# Fitting an antibody to a helical site on a DUF3718 protein

A helical surface that mixes charged and nonpolar side chains poses a chemical problem. Covering its nonpolar groups releases water favorably, but covering the neighboring arginines, lysines and carboxylates strips away hydration that the binder must make up for. The target here, a DUF3718 domain-containing protein from Gammaproteobacteria, presents such a surface to an antibody Fv. Every structure and effect described below is computed, and none has been confirmed by experiment.

Target sequence: MKAKNSKLSTTFKSALFSVVAMSAISFSNVTQANDVERLVASLCEAAKSDDRSGMRKKLKSAKLRLRNIYDGIHCGPMGSLLRVATKSGSIEAATFIATKIGKKNLAAAESDGKTIVQYTEELVAAGDSSKQAFVDLYNSKL

Starting design: VH: QVQLVQSGAEVKKPGASVKVSCKASGYTFTSYFLHWVRQAPGQGLEWMGYILPGSDVTKYNEKFRGKATMTSDTSASTAYMELSSLRSDDTAVYYCARLDEDGYYFDYWGQGTTVTVSS VL: DIVMTQSPSTLSASVGDRVTITCKASQDISDFLAWYQQKPGKAPKLLISDASSLESGVPSRFSGSGSGTEFTLTISSLQPDDFATYFCQQSVSSIITFGQGTKLEIK

The two are predicted to dock like this:
Amino acid sequence: MKAKNSKLSTTFKSALFSVVAMSAISFSNVTQANDVERLVASLCEAAKSDDRSGMRKKLKSAKLRLRNIYDGIHCGPMGSLLRVATKSGSIEAATFIATKIGKKNLAAAESDGKTIVQYTEELVAAGDSSKQAFVDLYNSKL
Amino acid sequence: QVQLVQSGAEVKKPGASVKVSCKASGYTFTSYFLHWVRQAPGQGLEWMGYILPGSDVTKYNEKFRGKATMTSDTSASTAYMELSSLRSDDTAVYYCARLDEDGYYFDYWGQGTTVTVSS
Amino acid sequence: DIVMTQSPSTLSASVGDRVTITCKASQDISDFLAWYQQKPGKAPKLLISDASSLESGVPSRFSGSGSGTEFTLTISSLQPDDFATYFCQQSVSSIITFGQGTKLEIK
Repeated sequence: MKAKNSKLSTTFKSALFSVVAMSAISFSNVTQANDVERLVASLCEAAKSDDRSGMRKKLKSAKLRLRNIYDGIHCGPMGSLLRVATKSGSIEAATFIATKIGKKNLAAAESDGKTIVQYTEELVAAGDSSKQAFVDLYNSKL
Repeated sequence: QVQLVQSGAEVKKPGASVKVSCKASGYTFTSYFLHWVRQAPGQGLEWMGYILPGSDVTKYNEKFRGKATMTSDTSASTAYMELSSLRSDDTAVYYCARLDEDGYYFDYWGQGTTVTVSS
Repeated sequence: DIVMTQSPSTLSASVGDRVTITCKASQDISDFLAWYQQKPGKAPKLLISDASSLESGVPSRFSGSGSGTEFTLTISSLQPDDFATYFCQQSVSSIITFGQGTKLEIK
């Protein structure tokens, strides 16, 4: 039972499950899982609020490259980090994320089988013409 | 060899308008924010706003909202800033500048366009 | 808006001197700070990014340090080419602000 759209959630569940299942041996494993959940939540919030600097600061402090973790970041019902930025109108955050995740991640089908470009085009087609800017941005980075 | 080449100096009377151009070359014009920065004579640098070319998303310093209008023409790789209802305190050098790839610092600047407003 | 305050406003020094210019931010900007050099009639030139990272082609006598709210540009041994105006700039906010400038003059 492996869902592509739950990689980070699966990682959280696995880490949390491993700590609980192995026994109450180390609070560092639980603390580490909480730190990852806190980081993901803060990255999702930064994408929502167009806070590219907060995002960069947190990744730098955690010594993580967004390229390596992007496909595992899920922002609840809003979806991937780029979908949050797109839906929220966060052009500065979207530009940072699209640059840092690389072309492979930017071009990849996400959990529902749609790329970020396809997702964003559907928003435009549904009547949100302001999202054309995000279509153009993502295409310029491909 | 990234370059930003701006239009030439302008002398205007109060109440007129001016449109400054900034032609970009050596990079993908639509992939970088382009900012406008002014410098009044003997003064420091003052941020005016930005455009993301192609998308035409803009942000203005509130001081210049209604004064400046930023646009772009992607087919000419050129950004524009129009200043309206010119006054003598609009006299300054106006620079276009590109943010770096990460979107934080101005790695390339135009040579500046001097706009002089005098009666 | 984040206010950037430089000191001193004017600094007189001689070739060979070590000089220090400071920049204070009105709030924590982490290391999101750049230093620019501007000569009369010229556009600013980026010297240092991320508080301490030297840009390509910038002489090693330039260095930057600091984080949070206080930052320093140091020139270890002034050369004739270094007499200019220096600006700091915060980029933690999308509303960009500059320090007022420090004019470095020959004594």

Numbering is sequential along each chain. Antibody residues carry the prefix VH or VL, and unprefixed residues belong to the target.

In the starting design, CDR-H3 and the VL loops face a largely basic region comprising R52, S53, R56, K57, K60, F96 and K100. CDR-H1 and CDR-H2 cover I91, E92 and T95 and extend to A133, S140 and K141.

## Step 1: VH F33→Y

In predicted binding, the VH F33→Y variant falls far short of the starting design. The original phenylalanine, in CDR-H1, lies against E92 and T95. The variant cannot be placed reliably on the target, so its contacts are unknown. Tyrosine adds only a hydroxyl, which suggests that this spot lacks either room or a partner for a polar group. Phenylalanine stays.

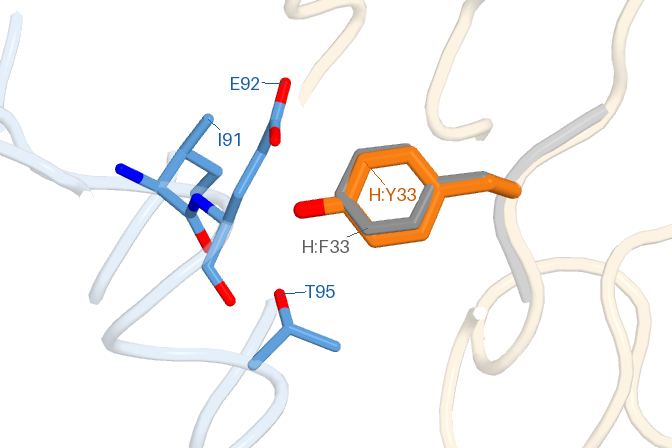
VH F33→Y, overlaid on the earlier design's pose, with the old side chain in gray, the new one in orange and target I91, E92 and T95 in blue. Dashes in these pictures mark polar contacts in a single prediction; the description keeps to bonds found in a majority of the models.

## Step 2: VL F32→L

One would expect the VL F32→L variant to bind much more weakly than the best design so far. In CDR-L1, the phenylalanine ring spreads across S53, R56 and K57, whereas leucine yields no dependable model of the complex. Hydrophobicity alone seems insufficient: a flat ring probably fits against these long basic side chains better than a branched group does. The replacement is dropped.

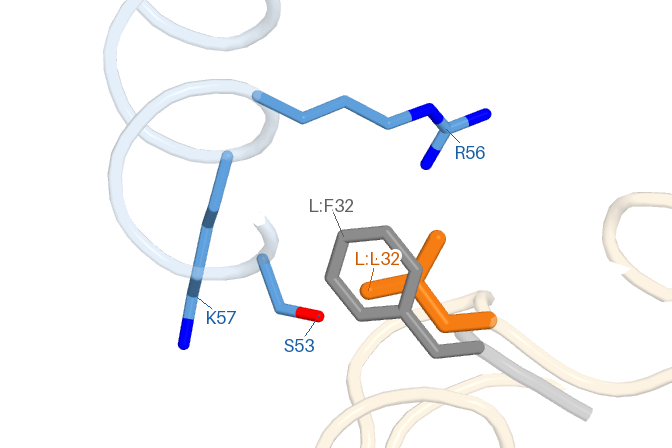
VL F32→L beside target S53, R56 and K57.

## Step 3: VH F33→H

All told, the VH F33→H variant is predicted to bind far more weakly than the best design so far. Once again, changing the ring that rests on E92 and T95 leaves the binding geometry uncertain. Histidine is smaller than phenylalanine and tyrosine is larger, but both are more polar, so a need for a nonpolar ring would account for both results. Phenylalanine is retained.

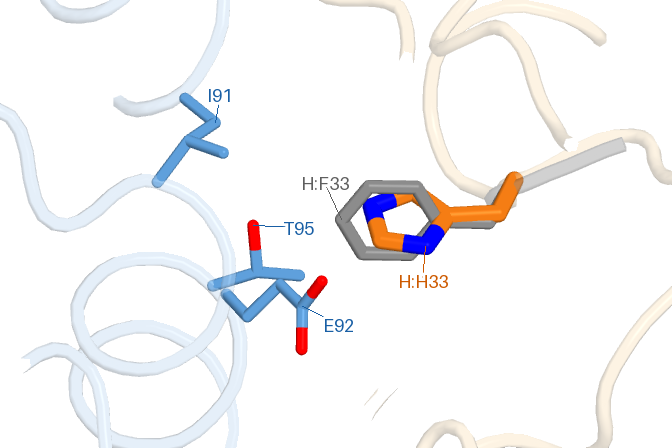
VH F33→H, overlaid on the earlier design's pose, with target I91, E92 and T95.

## Step 4: VH Y50→R and VH G54→A

The modelled binding of the variant with VH Y50→R and VH G54→A greatly underperforms that of the best design so far. Both positions lie in CDR-H2, where the tyrosine rests against E92 and hydrogen-bonds to it, and the glycine grazes D136. No trustworthy arrangement emerges for the variant. Arginine could in principle pair with E92 but may fit poorly, and alanine may restrict a turn that needs glycine. Their effects cannot be separated, and neither is kept.

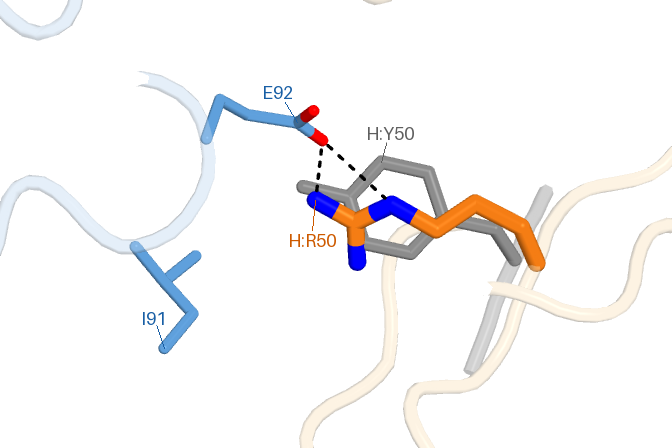
VH Y50→R beside target I91 and E92.

## Step 5: VL V92→H

One would expect the VL V92→H variant to bind more tightly than the best design so far. This CDR-L3 position hydrogen-bonds to S53 through its backbone both before and after, so the direct contact does not explain the gain. Elsewhere, salt bridges appear between VH K59 and E92 and between VL D31 and R56, perhaps reflecting a small shift in how the Fv sits. The replacement is carried forward.

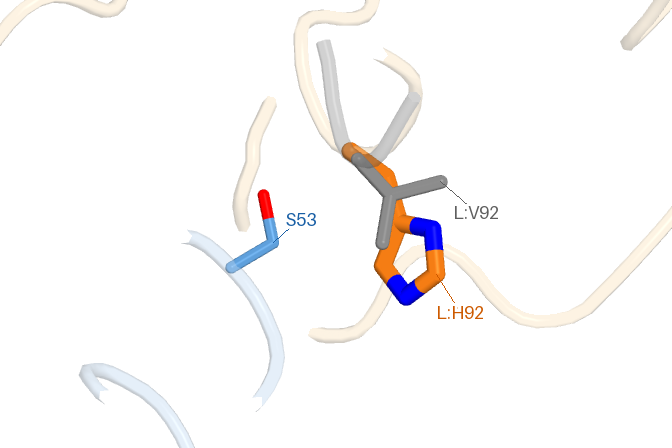
VL V92→H beside target S53.

## Step 6: VH Y104→W and VL S91→D

All told, the variant with VH Y104→W and VL S91→D is computed to bind much more weakly than the best design so far. In CDR-H3, the tyrosine contacts R52, S53, R56 and F96 and hydrogen-bonds to the R52 backbone. Tryptophan loses that bond and the S53 contact. In CDR-L3, aspartate exchanges the serine's hydrogen bonds to R52 and S53 for salt bridges with R52 and R56.

Nearby, VH F33 reaches I91 and VH Y105 hydrogen-bonds to R56, while VH E101 leaves T99 and VL D31 loses its bridge to R56. The bulkier ring, the cost of burying a carboxylate, or both may be responsible. Both replacements are discarded.

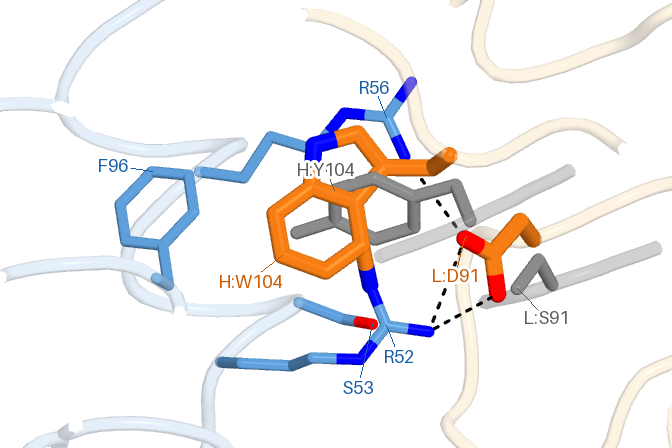
VH Y104→W and VL S91→D among target R52, S53, R56 and F96.

## Step 7: VH Y105→E

The VH Y105→E variant's predicted binding trails that of the best design so far by a wide margin. This CDR-H3 tyrosine only brushes R56, and glutamate, despite its complementary charge, finds no lasting target contact. Its neighbors also suffer: VH Y104 loses its S53 contact and its bond to the R52 backbone, and VH E101 leaves T99. The tyrosine may therefore support the shape of the loop, and it stays.

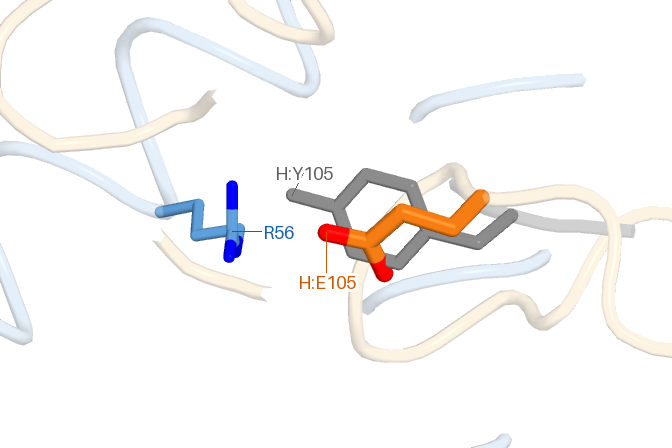
VH Y105→E with target R56.

## Step 8: VH Y104→F

Compared with the best design so far, one would expect the VH Y104→F variant to bind more tightly. Phenylalanine preserves the packing against R52, S53, R56 and F96 while giving up the hydrogen bond to the R52 backbone. VH F33 gains contact with I91, and VL S91 loses its backbone bond to S53. The ring appears to be what matters, and the hydroxyl may have cost more to dehydrate than its bond repaid. This replacement joins VL V92→H.

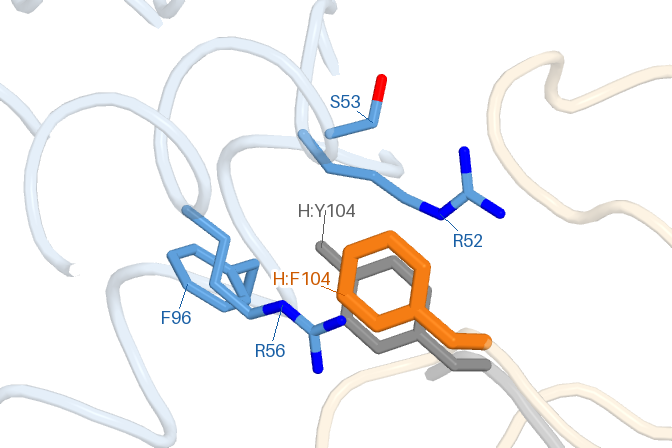
VH Y104→F among target R52, S53, R56 and F96.

## Step 9: VH V57→I

Overall, the VH V57→I variant is predicted to bind about as well as the best design so far. Valine in CDR-H2 lies against I91, and the longer isoleucine also reaches A133. The added contact is presumably too minor to matter, and valine remains.

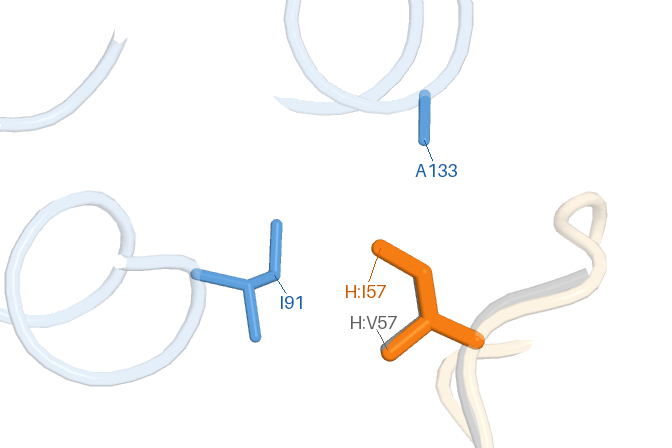
VH V57→I beside target I91 and A133.

## Step 10: VH S31→G

The VH S31→G variant's computed binding parallels that of the best design so far. The CDR-H1 serine hydrogen-bonds to the side chain and backbone of S140, and its own backbone bonds to K141. Glycine keeps only the link to K141. Water may satisfy S140 about as well as the serine does. With no advantage to the change, serine stays.

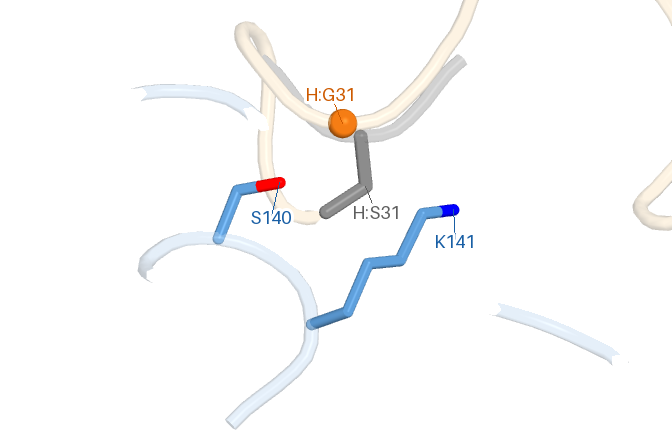
VH S31→G beside target S140 and K141.

## Step 11: VL D50→R

One would expect the VL D50→R variant to bind more weakly than the best design so far. The CDR-L2 aspartate forms a salt bridge with R56. Arginine still touches R56 but sets positive charge beside positive charge, and VL S91 also loses a hydrogen bond to R52. Turning attraction into repulsion is the likely cause, and aspartate is retained.

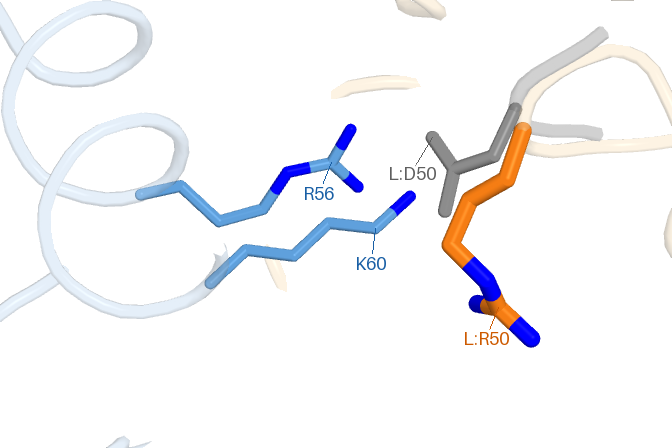
VL D50→R with target R56 and K60.

## Step 12: VH S55→A

All told, the VH S55→A variant is modelled to bind much like the best design so far. Serine and alanine both rest against A133 from CDR-H2, suggesting that a small side chain suffices with or without a hydroxyl. The replacement is not adopted.

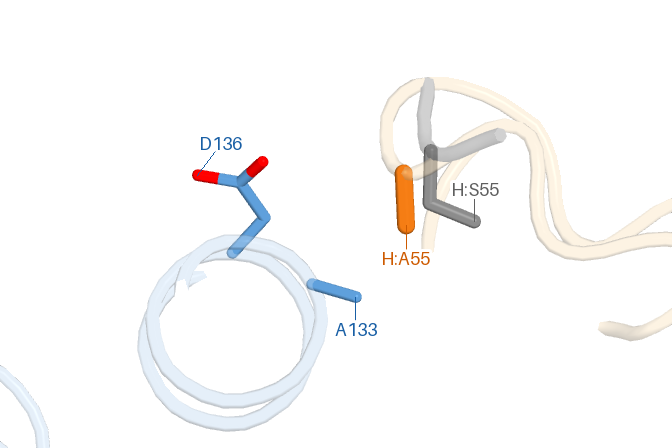
VH S55→A with target A133 and D136.

## Step 13: VL F32→D

In predicted binding, the VL F32→D variant underperforms the best design so far. Aspartate forms a salt bridge with R56, and VH Y105 gains a hydrogen bond to the same arginine, but the ring's packing across S53, R56 and K57 disappears. Together with the leucine result, this suggests that the position needs a broad aromatic face, for which charge pairing compensates only in part. Phenylalanine stays.

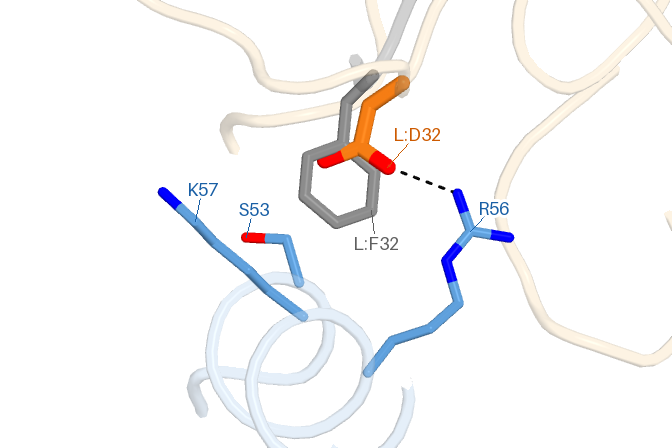
VL F32→D beside target S53, R56 and K57.

## Step 14: VH T30→L and VH D107→V

One would expect the variant with VH T30→L and VH D107→V to bind more tightly than the best design so far. In CDR-H1, threonine skims S140, while leucine lightly touches both L137 and S140. Neither aspartate nor valine at VH position 107, in CDR-H3, holds a target contact, and VH E101 loses its contact with T99. These changes do not explain the gain, and neither replacement can be credited alone. Both are carried forward.

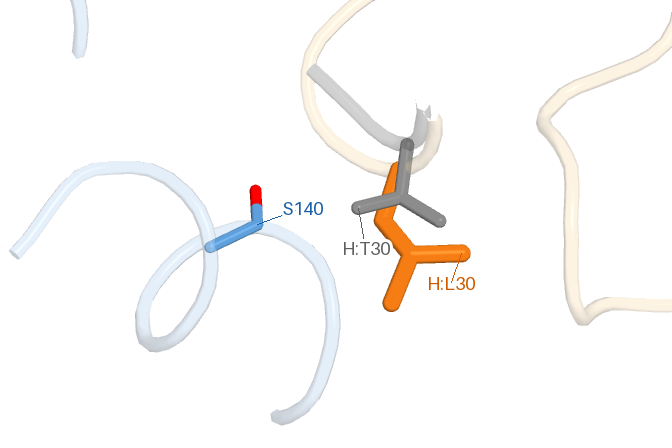
VH T30→L near target S140.

## Step 15: VL H92→S

On balance, the VL H92→S variant is predicted to bind about as strongly as the best design so far. Serine keeps the backbone hydrogen bond to S53, so the histidine ring seems dispensable. The earlier gain here may owe more to removing the branched, nonpolar valine. Histidine remains.

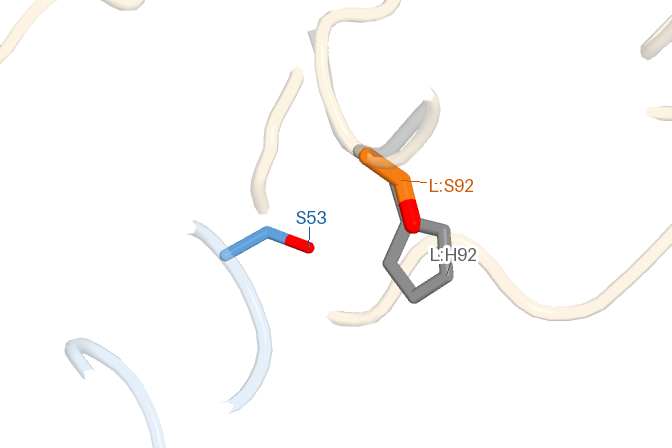
VL H92→S beside target S53.

## The design with VH T30→L, VH Y104→F, VH D107→V and VL V92→H

The best design overall combines these four replacements. It is predicted to bind far better than the starting design, and its interface is modelled with confidence.

Final design: VH: QVQLVQSGAEVKKPGASVKVSCKASGYTFLSYFLHWVRQAPGQGLEWMGYILPGSDVTKYNEKFRGKATMTSDTSASTAYMELSSLRSDDTAVYYCARLDEDGFYFVYWGQGTTVTVSS VL: DIVMTQSPSTLSASVGDRVTITCKASQDISDFLAWYQQKPGKAPKLLISDASSLESGVPSRFSGSGSGTEFTLTISSLQPDDFATYFCQQSHSSIITFGQGTKLEIK

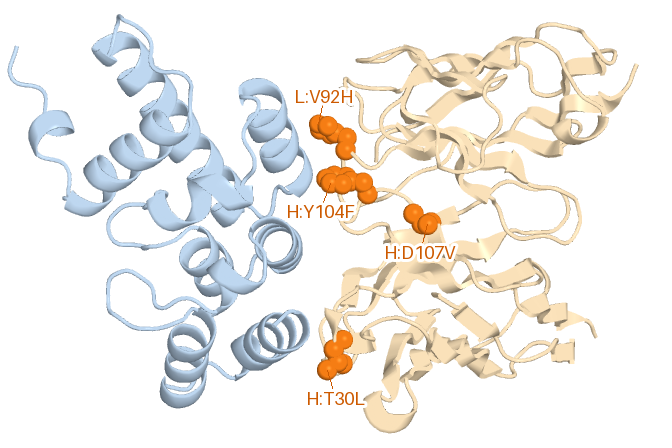
The final complex, with the target in pale blue, the binder in pale orange and the side chains that differ from the start as orange spheres.

## What this target wants from a binder

The predictions favor nonpolar aromatic rings at the heart of the interface: VH F33 against I91, E92 and T95; VH F104 against R52, S53, R56 and F96; and VL F32 across S53, R56 and K57. They also favor keeping VH Y105, probably as a support for CDR-H3.

Complementary polar groups surround the rings. VL D50 pairs with R56, where reversing the charge weakens predicted binding. The final model also pairs VH D102 with R56 and K100, VL D31 with K60, VL S91 with R52, and VH Y50 and VH K59 with E92, though none of these is tested alone.

Histidine or serine suits VL position 92, VH L30 and VH V107 are favored as a pair, and VH positions 31, 55 and 57 tolerate the small changes tried. The predictions argue against making the ring at VH position 33 more polar, placing positive charge beside R56, or trading a well-packed ring for an aliphatic side chain or a salt bridge.